# Tuning a nanobody against a Faecalicoccus iron chaperone

The starting design was a 126-residue nanobody (VHH) set against an iron chaperone from Faecalicoccus pleomorphus, possibly just one domain of that protein. All structures and binding outcomes here were predicted by a model, not measured.

Target sequence: MDSNKKKPNTIQEYIDSQEPIKREYLYQIKTILQEVLKDAQKRISWGMPTFCKDRNIIHFAATKTHIGLYPGPKAIEIFEKICF

Starting nanobody, numbered sequentially rather than by an antibody scheme: EVQLVESGGGLVQPGGSLRLSCAASGRTSSISNMAWFRQAPGQEREFVAGINLNSGITLYADSVRGRFTNSRDNSKNTLYLQMNSLRAEDTAVYYCAALRGGGGGIVIGAGGFDYWGQGTLVTVSS

Backbone model:
Amino acid sequence: MDSNKKKPNTIQEYIDSQEPIKREYLYQIKTILQEVLKDAQKRISWGMPTFCKDRNIIHFAATKTHIGLYPGPKAIEIFEKICF
Amino acid sequence: EVQLVESGGGLVQPGGSLRLSCAASGRTSSISNMAWFRQAPGQEREFVAGINLNSGITLYADSVRGRFTNSRDNSKNTLYLQMNSLRAEDTAVYYCAALRGGGGGIVIGAGGFDYWGQGTLVTVSS
């Protein structure tokens, strides 16, 4: 158990802890979410960057081959309308 | 059972533009991710731009951000790559890739895709 590791408390701390090659993609995701979910609460939940506004919750995280995006159903509808 | 066919490659001068198309056929309704990769001689395949088809979120490699734009038609069967302000270093074979099913997110690694087109050559030269 690696209890001595400092966990990120903010989305910026999370991004800074990632491999350099992934940071650009994480910044792009962060920027997109800020535009789509303006005034959303930003926090770390389940070890992941999280945006929460009303009932719209979305997490994102880097994996080996992906930038994972974990939205609820309502957030998916919003992204489809705004990001196109 | 997904087939991808790229088109639109060709010879163009530096500063010019090209629009690549990737037509998907087969079981396309379950495609969750599509992306463009490119490969120059002697180099590994490089991520260019990728999109999650459910969310519409698009990510770009830093080397092309601001110059290249992903888009798709209303049917979501065709992915486009508009390439502007082309440079010699953009010369490569461009590949379309797709992933059926899977979770949310944007695939940025070549190993995360199951389906690949044959590629279309883009040459940027004076």

CDR3 lay along a target strand, with the backbone of I106 hydrogen-bonded to the target's I67, and those of I108 and G109 to its T65. CDR2 residues I57 and L59 and framework F47 covered a target helix carrying Y25, Q28, I29 and I32. Framework R65 formed a salt bridge with the target's E24, which also lay near the binder's like-charged D62.

Each step was compared with the reference, the best design up to that point. Mutated positions always belong to the binder.

## Step 1

CDR3 received L to E at position 99, R to L at 100 and G to V at 105. L99 had grazed the target's H66, R100 had no lasting contact, and G105 had skimmed target residues I67 to L69.

The calculation disfavored the set, and it was dropped. The model could not place this binder reliably, so contacts offered no explanation.

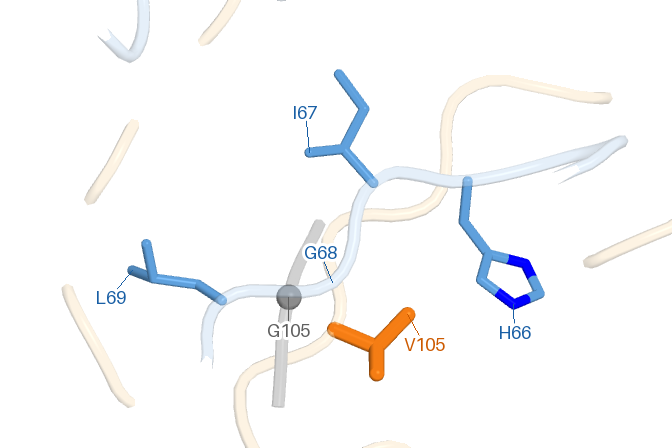
G to V at 105 beside target H66 to L69, with the old side chain gray, the new one orange and target residues blue. Throughout, dashed lines are the polar contacts of just the one model drawn; only those that persist from model to model count as bonds in the text.

## Step 2

The only mutation was I to F at position 108 in CDR3. The isoleucine had rested against the target's Y25 and I67.

This was favored by the calculation and became the reference. F108 kept those contacts and the backbone bond to T65, while also lying against target K22, K64, T65 and H66. The broad ring probably filled the space between helix and strand more completely.

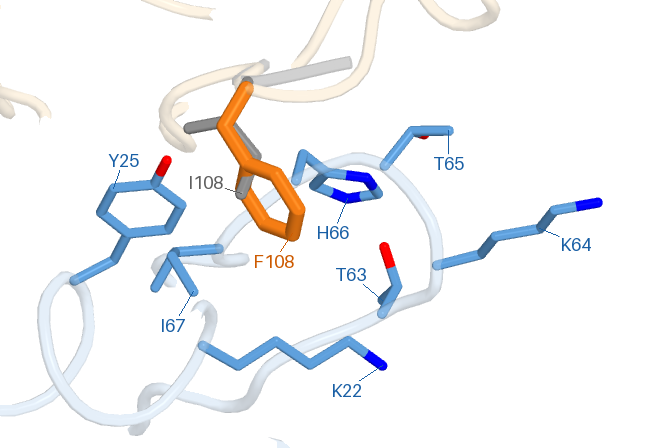
I to F at 108 with target K22, Y25 and T63 to I67.

## Step 3

Next came F to L at position 108, replacing the ring that spanned the target's K22, Y25 and K64 to I67.

Leucine was strongly disfavored, so F108 stayed. No dependable binding mode emerged. The lost ring surface may have mattered, although that does not explain why the similarly sized isoleucine had supported a pose at the start.

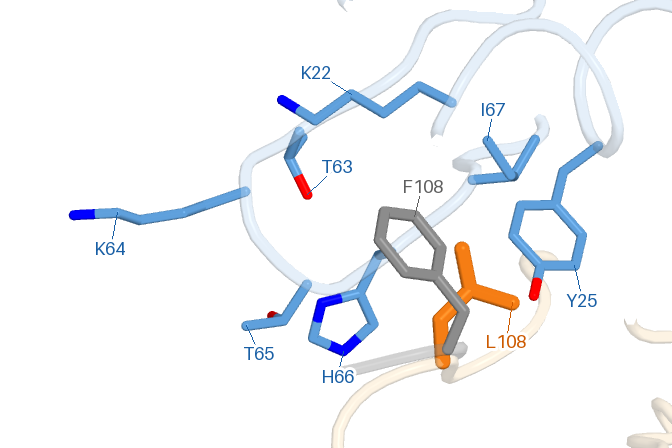
F to L at 108 with target K22, Y25 and T63 to I67.

## Step 4

This step combined S to I at position 55 in CDR2 with G to W at 104 and V to I at 107 in CDR3. S55 had brushed the target's C83, G104 had brushed its L69, and V107 had leaned on its H66.

The calculation favored the combination, and all three were kept. W104 settled against target I58, L69, P71, I76 and F79, a hydrophobic patch well suited to a large indole. I107 stayed on H66, and I55 made only light contacts. Tryptophan was the likeliest contributor, though this step did not isolate it.

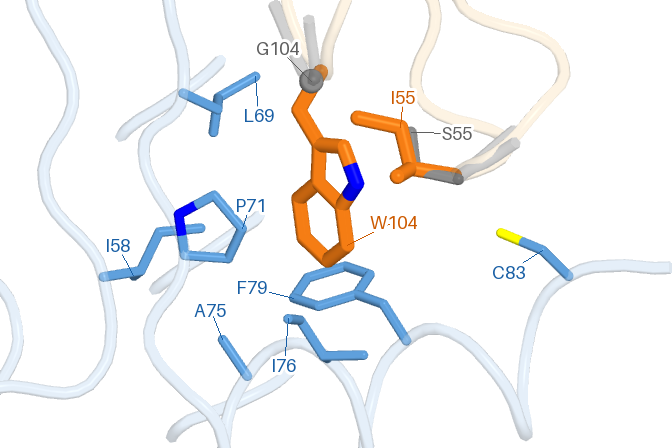
G to W at 104 and S to I at 55 with target I58, L69, P71, I76, F79 and C83.

## Step 5

W to L at position 104 exchanged the side chain covering the target's I58, L69, P71, I76 and F79.

The result was disfavored by the calculation, and W104 remained. Leucine held only P71, suggesting that this patch needed reach and area as well as hydrophobicity.

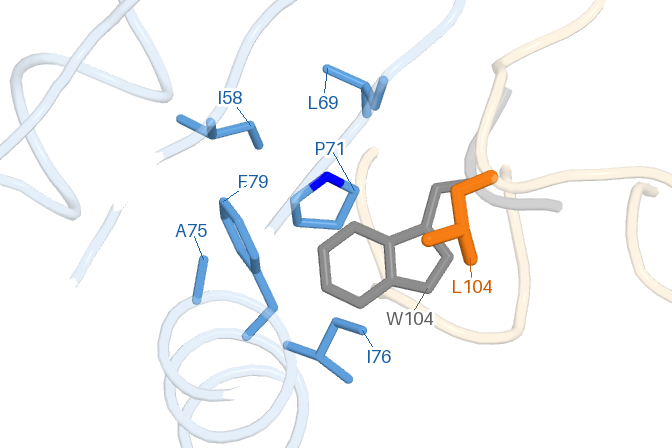
W to L at 104 with target I58, L69, P71, A75, I76 and F79.

## Step 6

In CDR2, L to G at position 59 removed a side chain nestled among the target's Y25, Q28, I29 and I67.

The calculation heavily disfavored glycine, so leucine was retained. The model no longer found a trustworthy pose. Deleting the side chain probably left a gap against the helix, and glycine may also have loosened the binder's backbone.

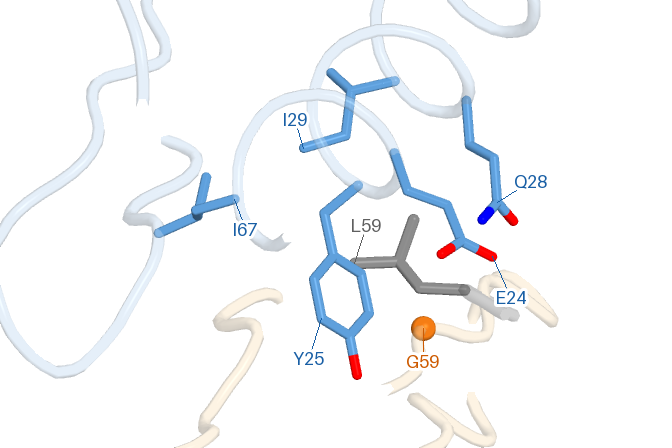
L to G at 59 with target E24, Y25, Q28, I29 and I67.

## Step 7

The mutations were N to L at position 52 in CDR2, G to Y at 105 and G to D at 109. N52 had no stable partner, G105 had skimmed target H66 to L69, and G109 had bonded to the backbone of target T65.

Favored by the calculation, this trio became the reference. Y105 lay against H66, D109 added packing to its T65 bond, and L52 just reached L69. Elsewhere, binder W104 gained a backbone bond to L69, I55 met target E80 and R65 regained its E24 salt bridge, while I107 loosened from H66. Fuller pairing with the strand may have helped, but no single mutation could be credited.

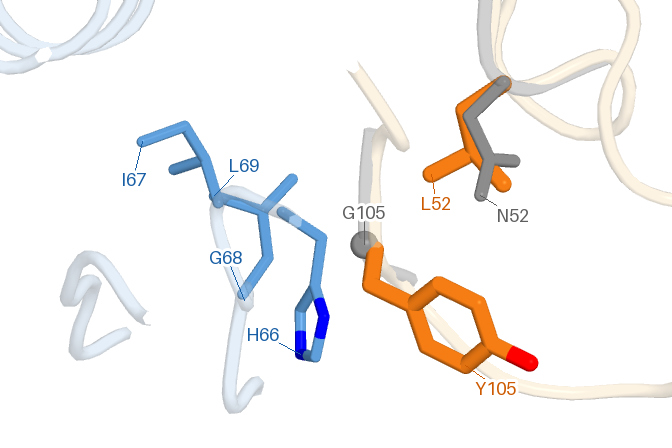
G to Y at 105 and N to L at 52 with target H66 to L69.

## Step 8

I to N at position 55 came with I to A at 107 and F to Y at 108. I55 had contacted target F79 and E80 and bonded to the F84 backbone. I107 had grazed T65 and H66, and F108 had sat between Y25 and the target strand.

The set was disfavored and discarded. Y108 preserved the ring's contacts and even added a hydrogen bond to the target's T63 backbone, while A107 remained peripheral. N55 kept only F79, so the cost may have arisen there.

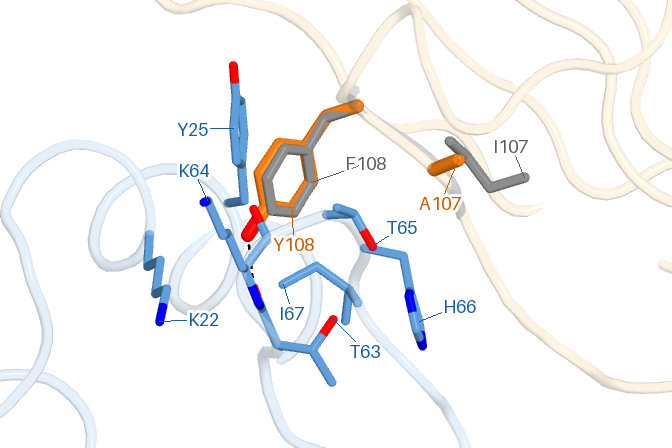
F to Y at 108 and I to A at 107 with target K22, Y25 and T63 to I67.

## Step 9

Here the mutations were G to H at position 56, L to F at 59 and F to K at 108. G56 had brushed target F84, L59 had contacted Y25, Q28, I29 and I67, and F108 had joined Y25 to the target strand.

The calculation disfavored this by a wide margin, leaving the reference unchanged. H56 gained contact with F84 and a bond to the target's I82 backbone, but F59 and K108 each retained only Y25. A positive charge probably suited the space near target K22 and K64 poorly, and phenylalanine may have been too bulky at 59.

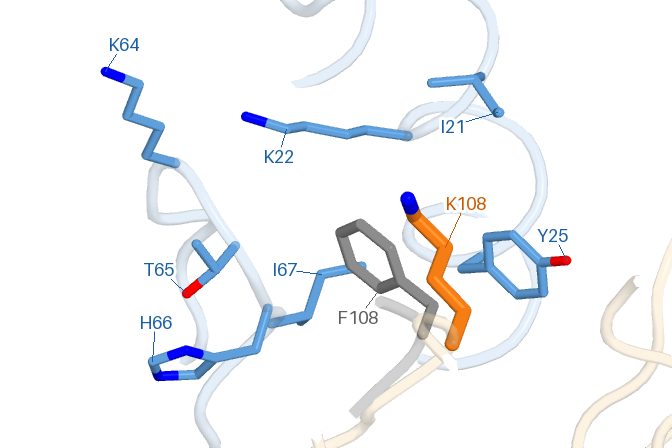
F to K at 108 with target K22, Y25 and K64 to I67.

## Step 10

This step made L to I at position 52, I to L at 106 and D to A at 109. L52 had grazed target L69, I106 had bonded to the I67 backbone, and D109 had both bonded to and rested on T65.

The calculation favored these mutations, and they were carried forward. L106 kept its bond and reached target I29, while binder L59 gave up I29 and I67. I52 and A109 behaved like their predecessors, and binder Y105 and I107 picked up target G68 and H66, respectively. Leucine's different branching may have improved the fit, and the charge at 109 appeared dispensable.

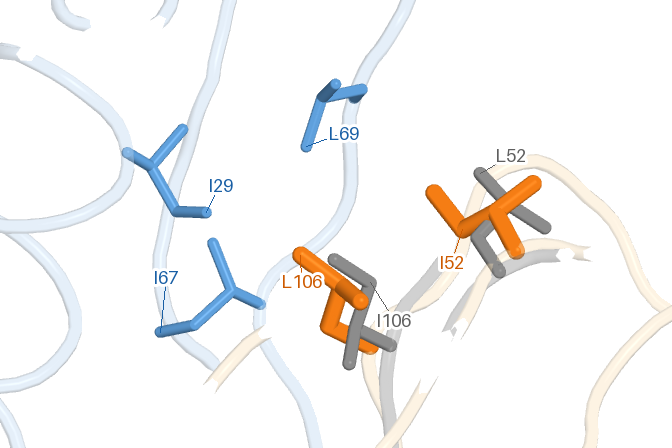
I to L at 106 and L to I at 52 with target I29, I67 and L69.

## Step 11

I to V at position 55, L to V at 59 and F to M at 108 were made together. The old residues had engaged the target at F79, E80 and F84, at Y25 and Q28, and at Y25 and K64 to I67, respectively.

This design was sharply disfavored and set aside. V59 kept its partners, but V55 held only F79 and M108 lost K64 and T65. Binder A109 also lost its T65 bond, hinting that the ring had helped seat this end of CDR3.

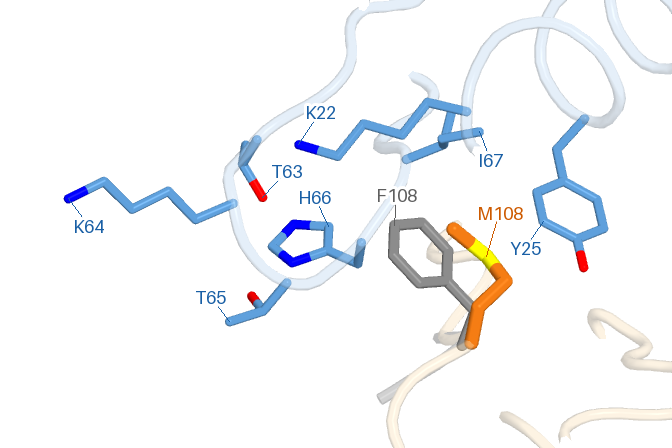
F to M at 108 with target K22, Y25 and T63 to I67.

## Step 12

The mutations were I to M at position 52, Y to R at 105 and A to G at 109. I52 had skimmed target L69, Y105 had covered H66 and G68, and A109 had sat against T65.

The calculation disfavored them, and none was kept. M52 pressed more firmly on L69, but R105 lost G68, G109 retained only its backbone bond, and binder W104 lost target I58. These small packing losses plausibly outweighed the gain.

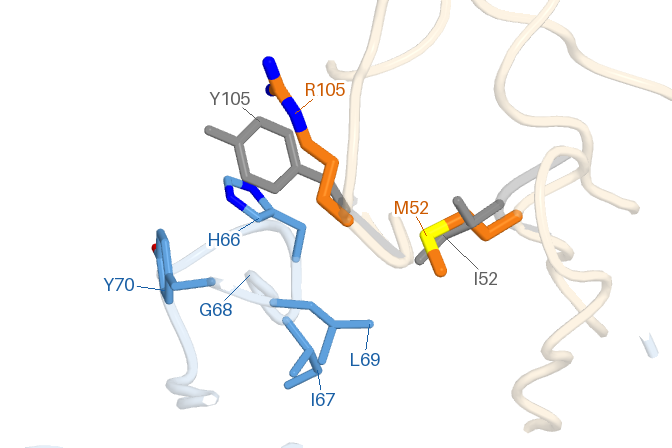
Y to R at 105 and I to M at 52 with target H66 to Y70.

## Step 13

CDR3 took L to Y at position 106, F to H at 108 and A to H at 109. L106 had contacted target I29 and I67, F108 had spanned Y25 and the strand, and A109 had bonded to T65.

Strongly disfavored by the calculation, the set was abandoned. Y106 added target L69, but H108 held only Y25, and both backbone bonds to T65 disappeared. A smaller, more polar ring may have been a poor substitute for phenylalanine.

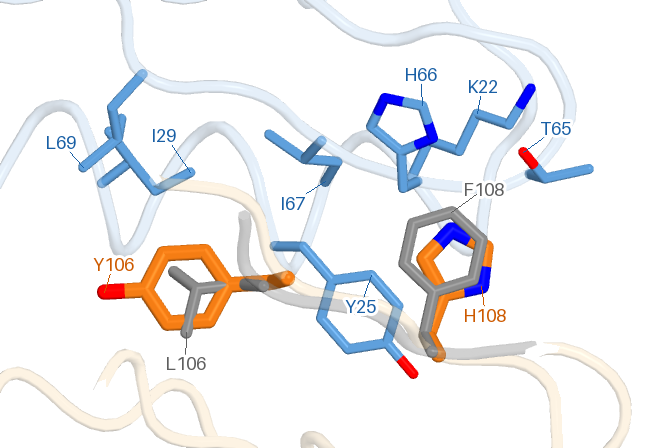
F to H at 108 and L to Y at 106 with target K22, Y25, I29, T65 to I67 and L69.

## Step 14

W to G at position 104, L to I at 106 and A to G at 109 restored the starting residues. The outgoing ones had contacted the target's patch around P71, its I29 and its T65, respectively, each also bonding to the strand's backbone.

The calculation came out heavily against this, so the reference stood. G104 merely grazed L69, I106 shifted to target H66, and the backbone bonds at 104, 106, 108 and 109 were lost. Emptying the hydrophobic patch probably contributed, consistent with step 5.

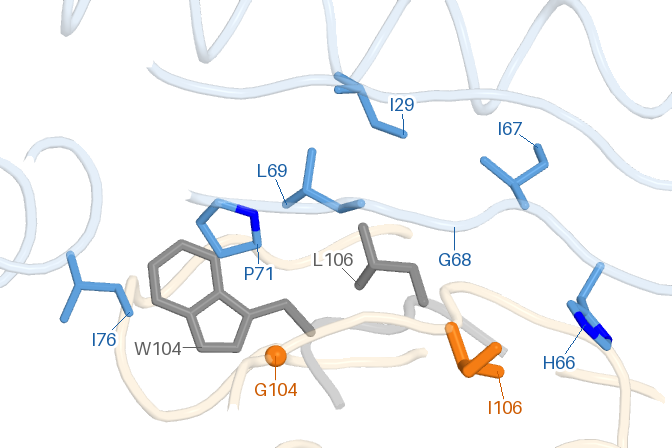
W to G at 104 and L to I at 106 with target I29, H66 to L69, P71 and I76.

## Step 15

The single mutation was I to Y at position 55, where isoleucine had lain against target F79 and E80 and bonded to the F84 backbone.

Tyrosine was disfavored, and I55 stayed. The ring kept F79 and E80, but the F84 bond vanished and binder I57 lost target I32. The extra bulk likely nudged CDR2 out of position.

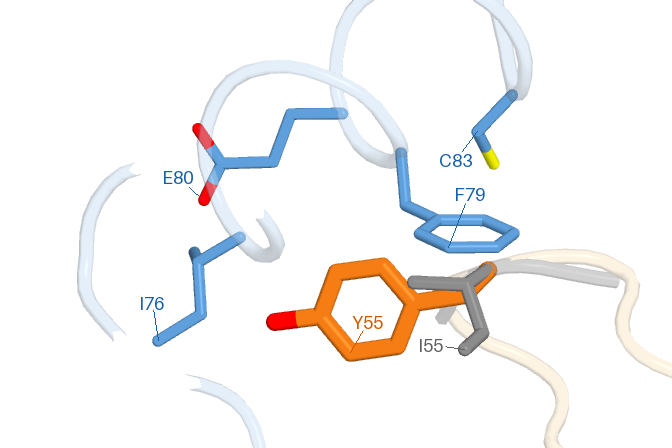
I to Y at 55 with target I76, F79, E80 and C83.

## Step 16

This step paired L to F at position 106 and I to L at 107 with F to I at 108. L106 had reached target I29, I107 had leaned on H66, and F108 had covered Y25 and K64 to I67.

The calculation disfavored the variant, which was not adopted. L107 held H66, but F106 lost I29, I108 kept only Y25 and I67, and binder A109 came away from T65. The end of the loop again seemed less secure without its ring.

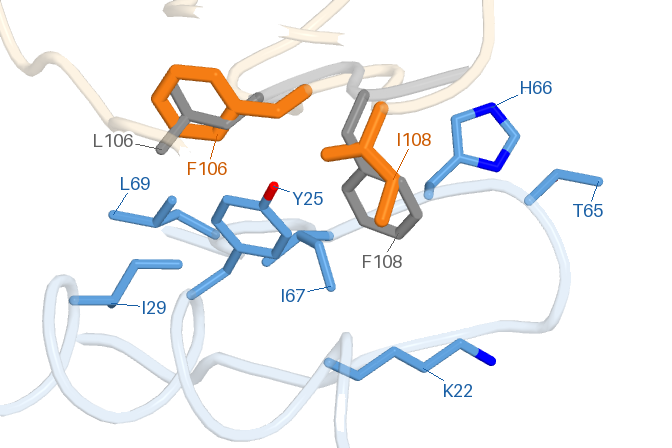
F to I at 108 and L to F at 106 with target K22, Y25, I29, T65 to I67 and L69.

## Step 17

Y to L at position 105 accompanied L to F at 106 and F to I at 108. The old side chains had met the target at H66 and G68, at I29, and at Y25 and the strand, respectively.

This too was disfavored and dropped. F106 now reached both I29 and L69, but L105 lost G68, I108 held only Y25, and the T65 backbone bonds were gone. Added contact at 106 apparently could not offset those losses.

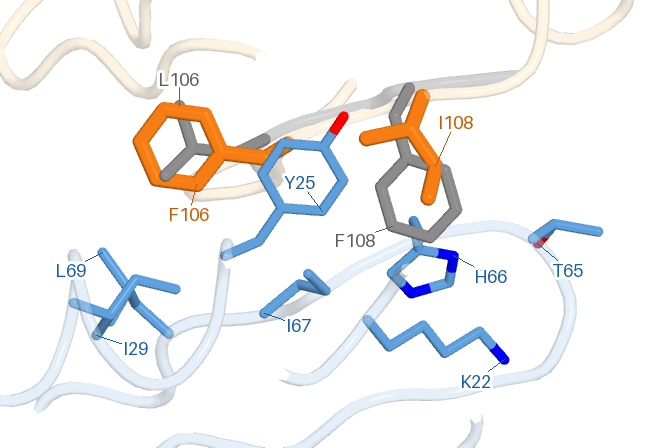
F to I at 108 and L to F at 106 with target K22, Y25, I29, T65 to I67 and L69.

## Step 18

The mutations were L to F at position 59, Y to I at 105 and I to V at 107. L59 had contacted target Y25 and Q28, Y105 had covered H66 and G68, and I107 had rested on H66.

The calculation strongly disfavored them, and the reference was retained. F59 lost Q28, I105 lost G68, and V107 only brushed H66. Binder F108 and A109, though unchanged, lost their T65 bonds, suggesting that the whole binder had shifted.

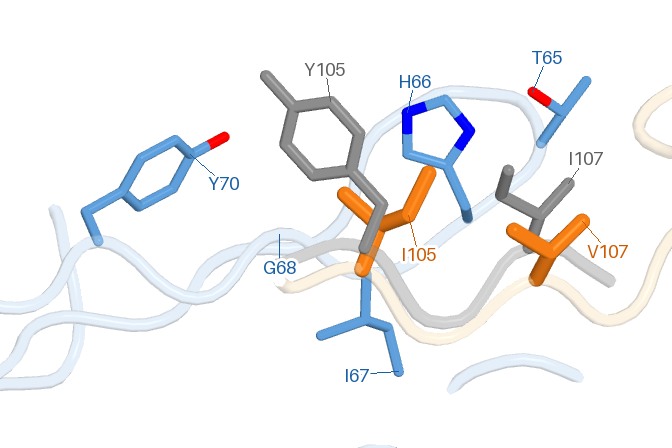
Y to I at 105 and I to V at 107 with target T65 to G68 and Y70.

## The resulting design

The best design came from step 10: EVQLVESGGGLVQPGGSLRLSCAASGRTSSISNMAWFRQAPGQEREFVAGIILNIGITLYADSVRGRFTNSRDNSKNTLYLQMNSLRAEDTAVYYCAALRGGGWYLIFAAGGFDYWGQGTLVTVSS

It carried I52, I55, W104, Y105, L106, I107, F108 and A109 in place of the starting residues. The calculation favored it greatly over the start and modelled its interface with confidence.

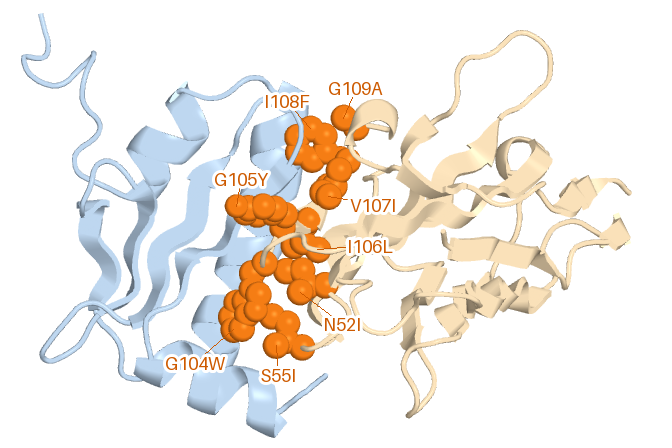
The final complex, with the target pale blue, the binder pale orange and side chains differing from the start as orange spheres.

## What this target wants

The predictions favored a CDR3 paired backbone to backbone with the target's T65, I67 and L69, with an aromatic anchor near each end. Binder position 104 did best with tryptophan across the target's I58, L69, P71, I76 and F79. Position 108 did best with phenylalanine between the target's Y25 and K64 to I67. Single mutations supported both choices.

In CDR2, the predictions favored leucine at 59 against target Y25 and Q28, and isoleucine at 55 beside F79 and E80. Binder F47, I57, Y60 and R65 completed the contact with the target helix. Tyrosine at 105, leucine at 106, isoleucine at 52 and 107, and alanine at 109 belonged to the favored design but were tested only in groups.

The predictions argued against shrinking 104, putting aliphatic residues at 108, stripping 59 to glycine or enlarging 55 to tyrosine. Designs with lysine or histidine at 108, or phenylalanine at 59, also fared badly, though other mutations accompanied them. New contacts elsewhere did not rescue designs that lost the anchors' packing or the strand pairing.